# Substitutions in an antibody Fv against ribosomal protein uL18

Target, large ribosomal subunit protein uL18 from Sulfurimonas denitrificans: MKAKVLKSKIANRLKRKRRIRAKISGCASLPRVSVFRSNRYLSVQAINDATATTLTSLSSKATGHKANKEGGAALGAAFAAKLKEVGISQIVFDRNGYQYHGVIAAFGDALRENEIKF

Starting antibody Fv: VH: QVQLVQSGAEVKKPGASVKVSCKASGYISDYSSAHWVRQAPGQGLEWMGYIVIYFGKTKYNEKFRGKATMTSDTSASTAYMELSSLRSDDTAVYYCARRLKGSRTVGYWGQGTTVTVSS VL: DIVMTQSPSTLSASVGDRVTITCKASQDIDYYLAWYQQKPGKAPKLLISDADTLQSGVPSRFSGSGSGTEFTLTISSLQPDDFATYFCQQLYDTPKTFGQGTKLEIK

Predicted structure:
């Protein structure tokens, strides 16, 4: 294995390892963001697993968009603002069984584009 | 293909103001942010702040709070930055930049707008 | 503010040389670092995102590595087109600070 390829593999492994540790350490400062999709709306909440409480939530109904890619992006940007208002900039993203694709990816991409780490 | 086109060069006198525009074309989300970056002649890059185009939500580098005012026009997919009370040390190239899809990284850059402040 | 310190500030090299530019952060920024190339009179061009992710259309002779506080941009065999100024930028927190730049000059 060439040194360049090995270094890249090590860096990618470190990224995955950090995400695994974040899931394990769920707390108020690193909440789990869970997404629920219906045919008409998206819902999202940030959960403190240590206390089993919801820190903040939002629905695509409130943003005026449908459960489509546009609605996912709008919800992601709006939810990032809500997270920052409560002092949260890093999360564990919970796809809630959905693949990271389509509407779910649009939401997650918008979170990252709006200063949220995961 | 995303392109960012900025308004043309400006020559201003001290005390005036200038408004630089940055229009995006191609498929880029207005739910993401536009960033502004300053480069004085012969100098490095300095991050000024961002605006989320759709919501008009801003974050400023504190150095530029009160100097720079960022606004947006969602219908035109355009970000604006106004510089007030211009001084000669505001002479610089002002870049707009947009985030890559799904990333925190800015990867699309406008051509830059040269603002020259001279008496 | 997170301070980004690049070294060296100026680097003289010949076509075919292997060069390394280092960027140090004043605190742990995880992998949230980008590298840019800038030629005189031009906008910066993104080369590397997320410390090690090569952008589409960027030659494979460019590579990035590092995490935490120390990051490296490597050009494995310099070409004439690579003589430019290189900047790192941290994307971990606001203000999204840049390094002071490294000017890569022909020897």
């Amino acid at each position: 294995m060439k040194a360049k390829v090995l270094k890249s593999k090590i860096a990618n492994r470190l990224k995955r390892k950090r995400r695994i540790r974040a899931k394990i350490s769920g707390c108020a400062s690193l909440p789990r963001v869970s997404v629920f999709r219906s045919n008409r709306y998206l819902s999202v909440q940030a959960i403190n697993d240590a206390t089993a409480t919801t820190l903040t939530s939002l629905s695509s109904k409130a943003t005026g968009h449908k459960a489509n890619k546009e609605g996912g992006a709008a919800l992601g940007a709006a939810f990032a603002a809500k997270l920052k208002e409560v002092g949260i900039s890093q999360i564990v993203f919970d796809r809630n069984g959905y693949q990271y694709h389509g509407v779910i990816a649009a939401f997650g991409d918008a979170l990252r584009e709006n200063e949220i780490k995961f | 293909q995303v392109q960012l086109v900025q308004s043309g060069a400006e020559v201003k006198k001290p005390g005036a103001s200038v408004k630089v525009s940055c229009k995006a074309s191609g498929y880029i989300s207005d739910y993401s942010s536009a960033h502004w970056v300053r480069q004085a002649p012969g100098q490095g890059l300095e991050w000024m702040g961002y605006i989320v185009i759709y919501f008009g939500k801003t974050k400023y580098n504190e150095k530029f709070r009160g100097k720079a005012t960022m606004t947006s026009d969602t219908s035109a997919s355009t970000a604006y930055m106004e510089l007030s009370s211009l001084r000669s040390d505001d002479t610089a190239v002002y870049y707009c930049a947009r985030r890559l899809k799904g990333s925190r990284t800015v990867g699309y850059w406008g051509q830059g707008t040269t603002v020259t402040v001279s008496s | 503010d997170i301070v980004m310190t690049q070294s060296p500030s100026t680097l003289s090299a010949s076509v075919g040389d292997r060069v390394t530019i280092t960027c140090k952060a004043s605190q742990d920024i995880d992998y949230y670092l980008a590298w840019y190339q800038q030629k005189p009179g031009k906008a910066p061009k993104l080369l590397i995102s997320d410390a090690d992710t090569l952008q589409s259309g960027v030659p494979s002779r460019f590579s990035g590595s590092g995490s935490g506080t120390e990051f490296t941009l490597t050009i494995s065999s310099l070409q004439p087109d690579d003589f430019a100024t290189y900047f790192c930028q941290q994307l971990y927190d606001t203000p999204k600070t840049f390094g002071q730049g490294t000017k890569l000059e022909i020897k």

The prefixes H: and L: mark the antibody's heavy and light chains, and unprefixed residues belong to the target. Numbering is sequential along each chain. All structures and binding effects here are predicted by computation, and none has been measured.

The starting Fv covers a helical surface containing Glu70, Ala73, Ala74 and Ala77, along with a stretch running from Glu113 and Asn114, at the end of a helix, into a loop bearing Glu115 and Lys117. H:Tyr31 and H:Phe55 lie on the alanine-rich surface, CDR-H3 meets Glu113 and Glu115, and two light-chain tyrosines rest against Lys117. Each candidate is built on and compared with the baseline, meaning the best design so far.

## H:phenylalanine 55 to aspartate

This substitution is predicted to diminish binding and is dropped. In CDR-H2, the phenylalanine ring rests on Ala77, whereas the aspartate candidate has no reliable pose. An alanine methyl group offers nothing to a carboxylate that must shed water, so the likely problem is a charge placed against a nonpolar patch.

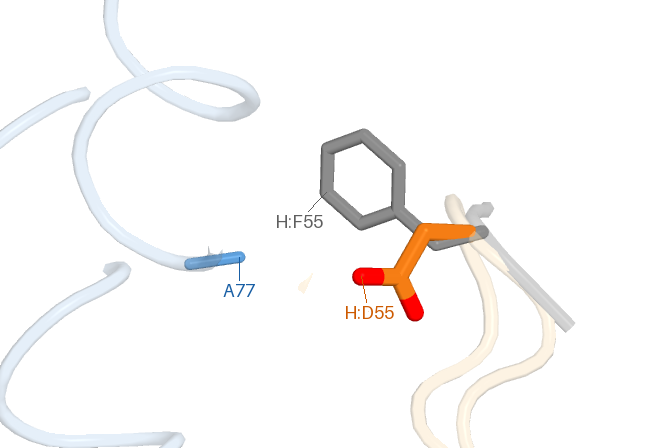
H:phenylalanine 55 (gray) to aspartate (orange) beside target Ala77 (blue), with the old binder overlaid on the new pose. Throughout, dashed lines are the polar contacts of just the one model drawn; the discussion ignores those that don't recur across predictions.

## L:tyrosine 32 to glutamate

Predicted binding is about the same, and the baseline keeps tyrosine. This CDR-L1 ring lies against Lys117. Glutamate could in principle pair with the lysine, but the candidate's placement is too uncertain to show whether it does.

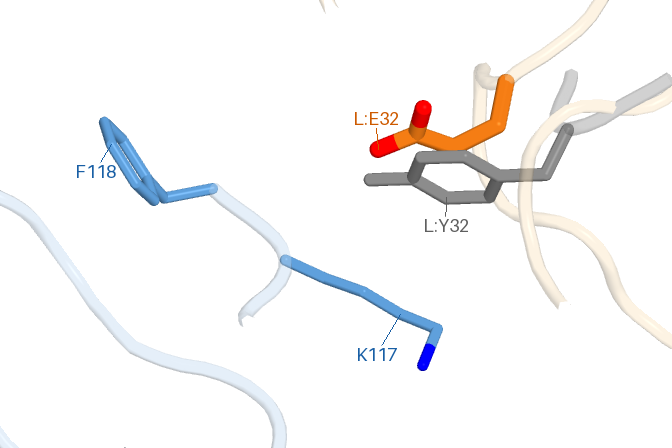
L:tyrosine 32 to glutamate, with target Lys117 and Phe118.

## H:serine 103 to aspartate

The calculation disfavors this candidate, so serine stays. The CDR-H3 serine only grazes Arg112 and Glu113, and the aspartate version cannot be positioned with confidence. Repulsion from Glu113 might outweigh attraction to Arg112, though that is conjecture.

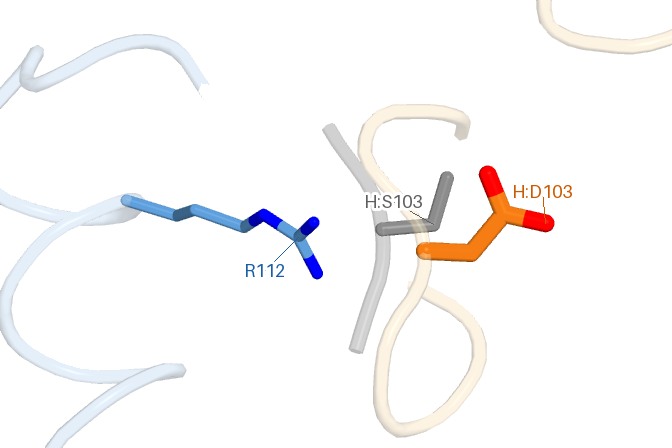
H:serine 103 to aspartate near target Arg112, with the old binder overlaid on the new pose.

## H:lysine 101 to histidine

The prediction is essentially unchanged, and lysine is retained. Here in CDR-H3, lysine just brushes Asp109 and Glu113, while histidine sits against target Tyr100 and hydrogen bonds to Asp109. The pose shifts, bringing H:Tyr31 onto Lys69, H:Val52 onto Glu113 and H:Phe55 onto Ala74, but taking H:Arg104 off Lys117. New contacts evidently need not add up to a better prediction.

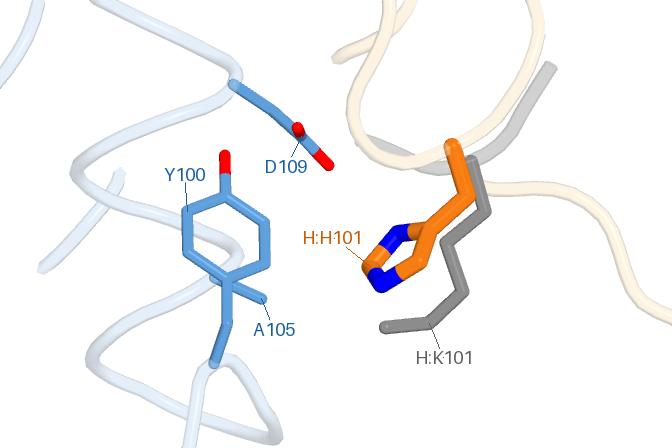
H:lysine 101 to histidine near target Tyr100, Ala105 and Asp109, with the old binder overlaid on the new pose.

## L:aspartate 30 to glutamate

Binding is predicted to diminish, so the baseline stands. This CDR-L1 aspartate has no persistent contact with the target, and the glutamate candidate yields no dependable pose. The contacts do not explain why an extra methylene matters.

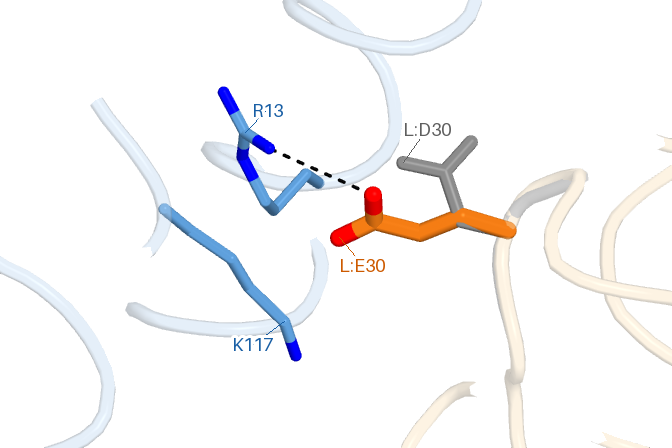
L:aspartate 30 to glutamate with target Arg13 and Lys117, the old binder overlaid on the new pose.

## L:aspartate 52 to serine

This substitution is disfavored by the calculation and set aside. It removes a negative charge from CDR-L2, at a position that does not consistently touch the target. With the new pose uncertain, the cause remains unclear.

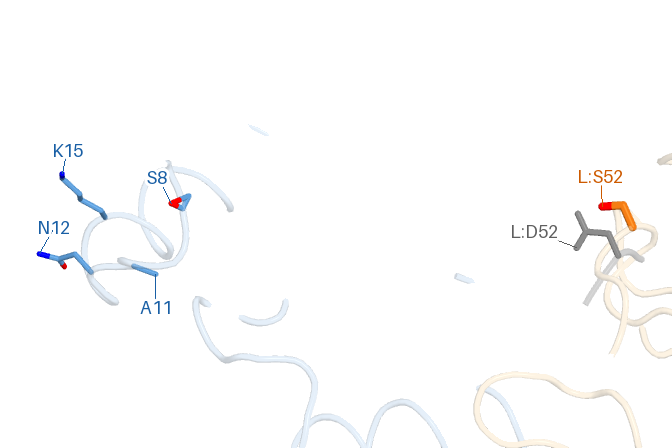
L:aspartate 52 to serine, with target Ser8, Ala11, Asn12 and Lys15.

## H:arginine 104 to glutamine

This substitution is predicted to boost binding and enters the baseline. The CDR-H3 arginine packs against Glu115, forms a salt bridge with it and hydrogen bonds to its backbone, but also presses against the positively charged Lys117. Glutamine instead lies along Arg112 and hydrogen bonds to the Ile116 backbone. As the pose moves, H:Tyr31 reaches Lys69, H:Lys101 meets Ala105 and L:Tyr32 bonds to Gln90.

A plausible reading is that a neutral amide suits a spot near two basic target residues, because it can hydrogen bond without being repelled.

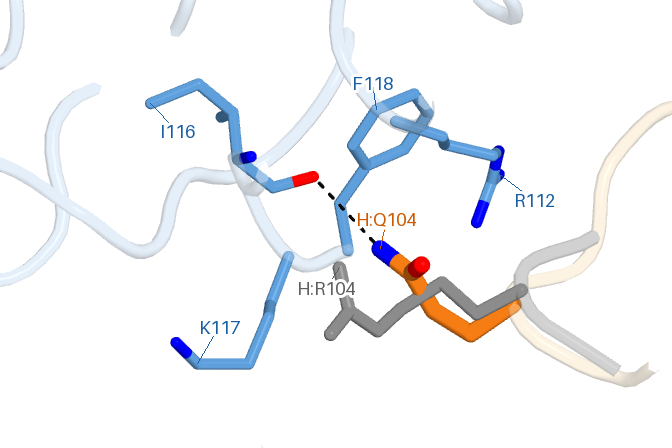
H:arginine 104 to glutamine near target Arg112, Ile116, Lys117 and Phe118, with the old binder overlaid on the new pose.

## H:glutamine 104 to isoleucine

The calculation disfavors isoleucine, and glutamine remains. Isoleucine still touches Arg112, but its hydrocarbon side chain cannot bond to the Ile116 backbone. In the shifted pose, H:Phe55 gains Ala77 and H:Arg99 gains Asp109, while H:Tyr54 loses Glu70 and H:Tyr31 loses Lys69. Removing the charge at this position seems to be only part of the story, with a polar group probably contributing too.

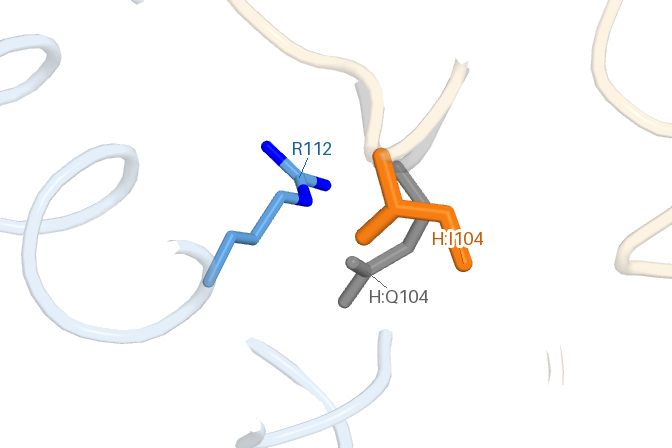
H:glutamine 104 to isoleucine beside target Arg112, with the old binder overlaid on the new pose.

## L:threonine 94 to leucine

A slight boost in binding is predicted, and leucine is carried forward alongside H:Gln104. Threonine in CDR-L3 scarcely reaches Glu115, whereas leucine packs against it, perhaps because the longer side chain can cover glutamate's methylene groups. The L:Tyr92 backbone also gains a hydrogen bond to Lys117, and H:Lys57 no longer sits near the like charge of Lys84. Any of these could supply the small gain.

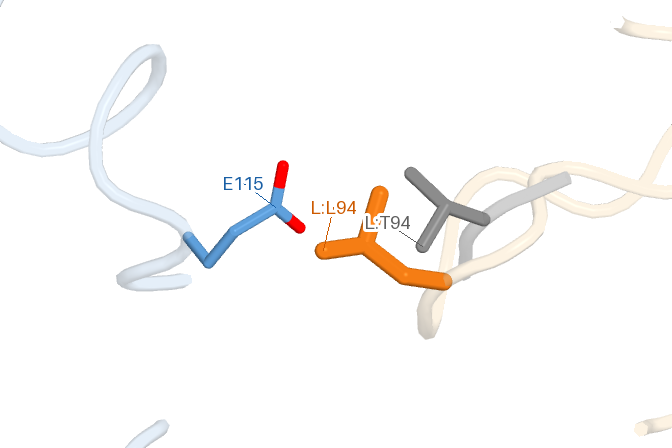
L:threonine 94 to leucine, with target Glu115.

## H:glutamine 104 to isoleucine, with L:Leu94 present

On this baseline, isoleucine is again predicted to diminish binding and is discarded. It keeps the Arg112 contact and forfeits the Ile116 hydrogen bond. The surrounding changes largely differ this time: L:Tyr31 picks up Arg16 and Arg19, and H:Lys57 returns to the vicinity of Lys84. Losing the same bond in both backgrounds supports a role for the amide, although H:Tyr31 also leaves Lys69 both times.

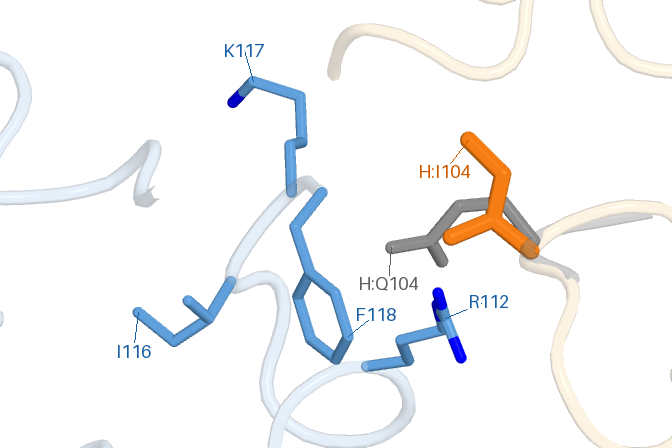
H:glutamine 104 to isoleucine, with target Arg112, Ile116, Lys117 and Phe118.

## H:lysine 101 to histidine, with H:Gln104 and L:Leu94 present

This candidate is probably disfavored by the calculation, and lysine stays. Both side chains now rest on target Tyr100, and histidine lacks the bond to Asp109 that it makes in the starting background. H:Tyr27 and H:Ser29 gain hydrogen bonds to target His101 and Asp109, respectively, but H:Tyr31 and H:Tyr54 both lose Glu70. That exchange may be a poor one.

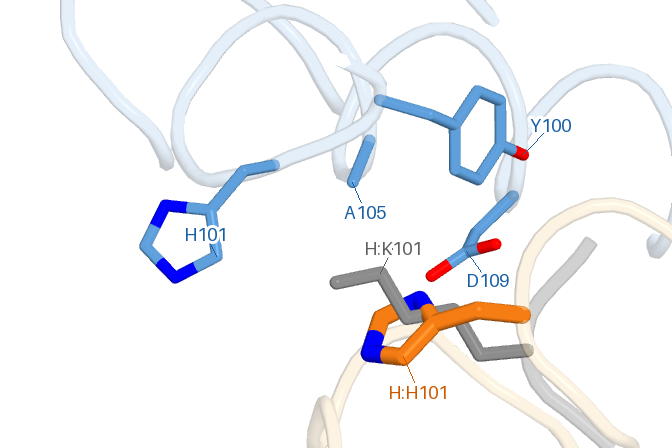
H:lysine 101 to histidine, with target Tyr100, His101, Ala105 and Asp109.

## H:valine 52 to leucine

Leucine is predicted to diminish binding and is not adopted. Either residue at this CDR-H2 position contacts Glu113. With leucine, however, H:Tyr50 loses its hydrogen bond to the Glu113 backbone, H:Tyr54 loses its bond to Glu70, and H:Lys57 approaches Lys84. The extra bulk may unsettle its neighbors more than new contacts with Ala77 and the Phe118 backbone can repay.

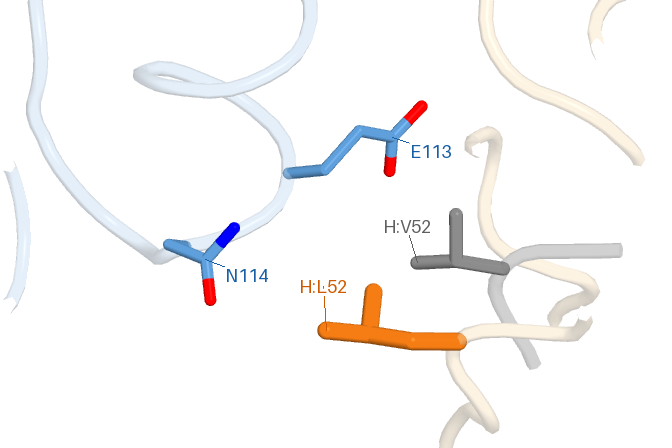
H:valine 52 to leucine, with target Glu113 and Asn114.

## H:arginine 99 to proline

The calculation strongly favors this candidate, which becomes the baseline. Arginine, near the start of CDR-H3, lies against Asp109, Arg112 and Glu113, forming salt bridges with both acids while sitting close to the like charge of Arg112. Proline keeps only the packing against Glu113. The Fv repositions, and H:Tyr31 trades Lys69 for contact with Ala74 and hydrogen bonds to His65 and Glu70. H:Ser33 also gives up hydrogen bonds to Glu113.

Proline may restrain the loop in a useful shape, relieve repulsion from Arg112 or let CDR-H1 settle more closely. These possibilities cannot be separated here, but the large predicted gain comes despite the lost salt bridges.

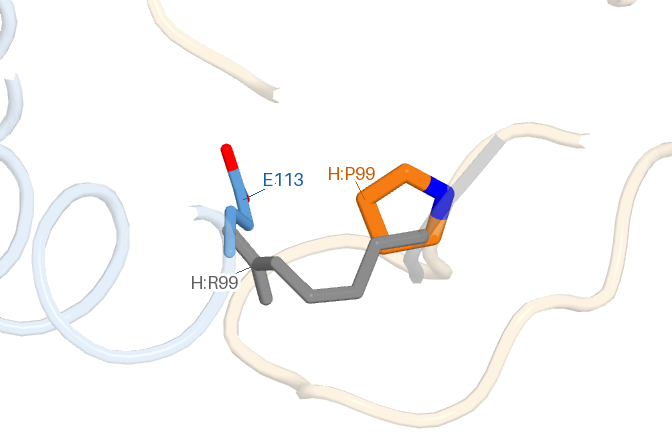
H:arginine 99 to proline beside target Glu113, with the old binder overlaid on the new pose.

## H:tyrosine 50 to asparagine

Predicted binding diminishes, so tyrosine is kept. Its ring in CDR-H2 packs against Glu115, and asparagine replaces that packing with a hydrogen bond. Meanwhile H:Gln104 loses its own bond to Glu115, and the bonds from H:Ser33 rearrange. Since Glu115 already has polar partners, a broad aromatic surface may be worth more than another donor.

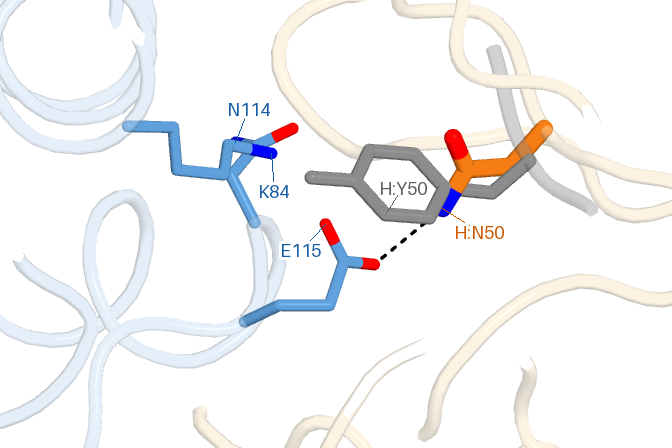
H:tyrosine 50 to asparagine, with target Lys84, Asn114 and Glu115.

## L:tyrosine 92 to tryptophan

The calculation is indifferent to this substitution, leaving the baseline as it is. Both CDR-L3 residues lie against Lys117 and bond to it through their backbone. Tryptophan additionally reaches Ile20, and L:Asp28 gains salt bridges with Arg19 and Lys23, but H:Tyr31 loses its bond to His65. The gains and the loss may roughly cancel.

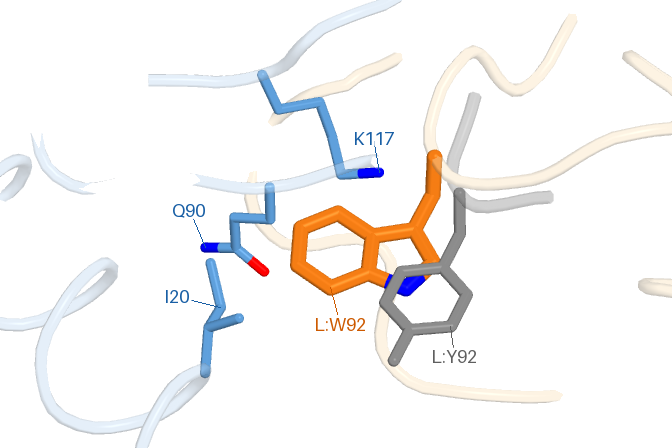
L:tyrosine 92 to tryptophan, with target Ile20, Gln90 and Lys117.

## H:glycine 102 to arginine

Arginine is disfavored by the calculation, and glycine stays in CDR-H3. The backbone hydrogen bond to Glu113 survives, and arginine adds packing and a salt bridge with Asp109. However, H:Lys101 loses its bridge to that same aspartate, and the bonds from H:Tyr31 to His65 and H:Gln104 to Glu115 disappear. Arginine appears to take over an existing charge pair while disturbing other contacts.

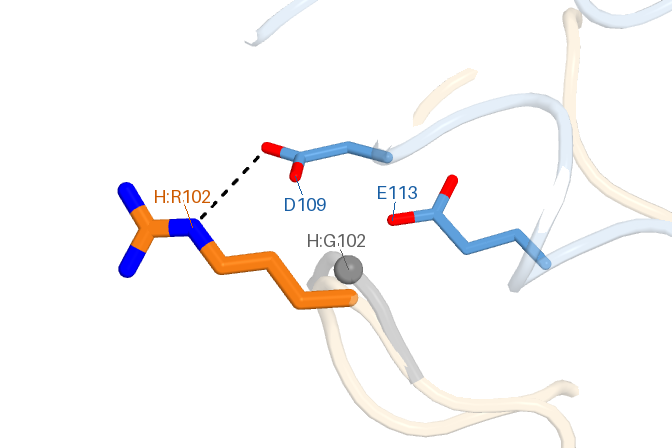
H:glycine 102 to arginine, with target Asp109 and Glu113.

## The resulting design

The overall best design combines H:arginine 104 to glutamine, L:threonine 94 to leucine and H:arginine 99 to proline. The calculation favors it over the start by a wide margin and models its interface with confidence.

Final sequence: VH: QVQLVQSGAEVKKPGASVKVSCKASGYISDYSSAHWVRQAPGQGLEWMGYIVIYFGKTKYNEKFRGKATMTSDTSASTAYMELSSLRSDDTAVYYCARPLKGSQTVGYWGQGTTVTVSS VL: DIVMTQSPSTLSASVGDRVTITCKASQDIDYYLAWYQQKPGKAPKLLISDADTLQSGVPSRFSGSGSGTEFTLTISSLQPDDFATYFCQQLYDLPKTFGQGTKLEIK

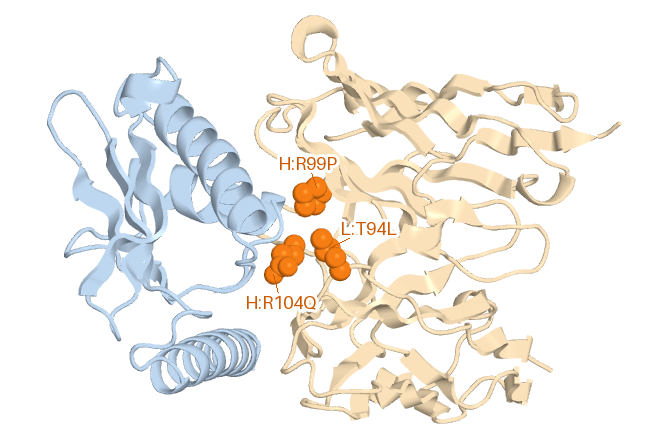
The whole final complex, with the target pale blue, the binder pale orange and the side chains that differ from the start as orange spheres.

## What this target wants from a binder

The predictions favor a mixture of packing and polar contacts centered on Glu113 through Lys117. Glu113 takes compact neighbors, with H:Ser32 and H:Pro99 against it and a hydrogen bond from the H:Gly102 backbone. H:Ser33 and H:Val52 engage Asn114. Glu115 receives a salt bridge from L:Lys96, hydrogen bonds from H:His35 and H:Gln104, and aromatic cover from H:Tyr50. Leucine is slightly preferred at L:94, although its Glu115 contact is not evident in the final model. Lys117 lies against rings at L:32 and L:92, where the alternatives tried make little difference.

On the alanine-rich helix, the favored design uses aromatics: H:Tyr31 covers Ala73 and Ala74 while bonding to His65 and Glu70, and H:Phe55 covers Ala77 and Ala78. Further charge pairs join H:Lys57 to Glu85 and H:Lys101 to Asp109.

Within CDR-H3, the predictions favor proline at H:99, glycine at H:102 and a neutral hydrogen-bonding side chain at H:104, each over arginine, even though arginine forms salt bridges at all three. They also argue against aspartate at H:55 or H:103, isoleucine at H:104, extra bulk at H:52 and loss of the ring at H:50. L:Asp30 and L:Asp52 are preferred to the replacements tried, for reasons the contacts leave open.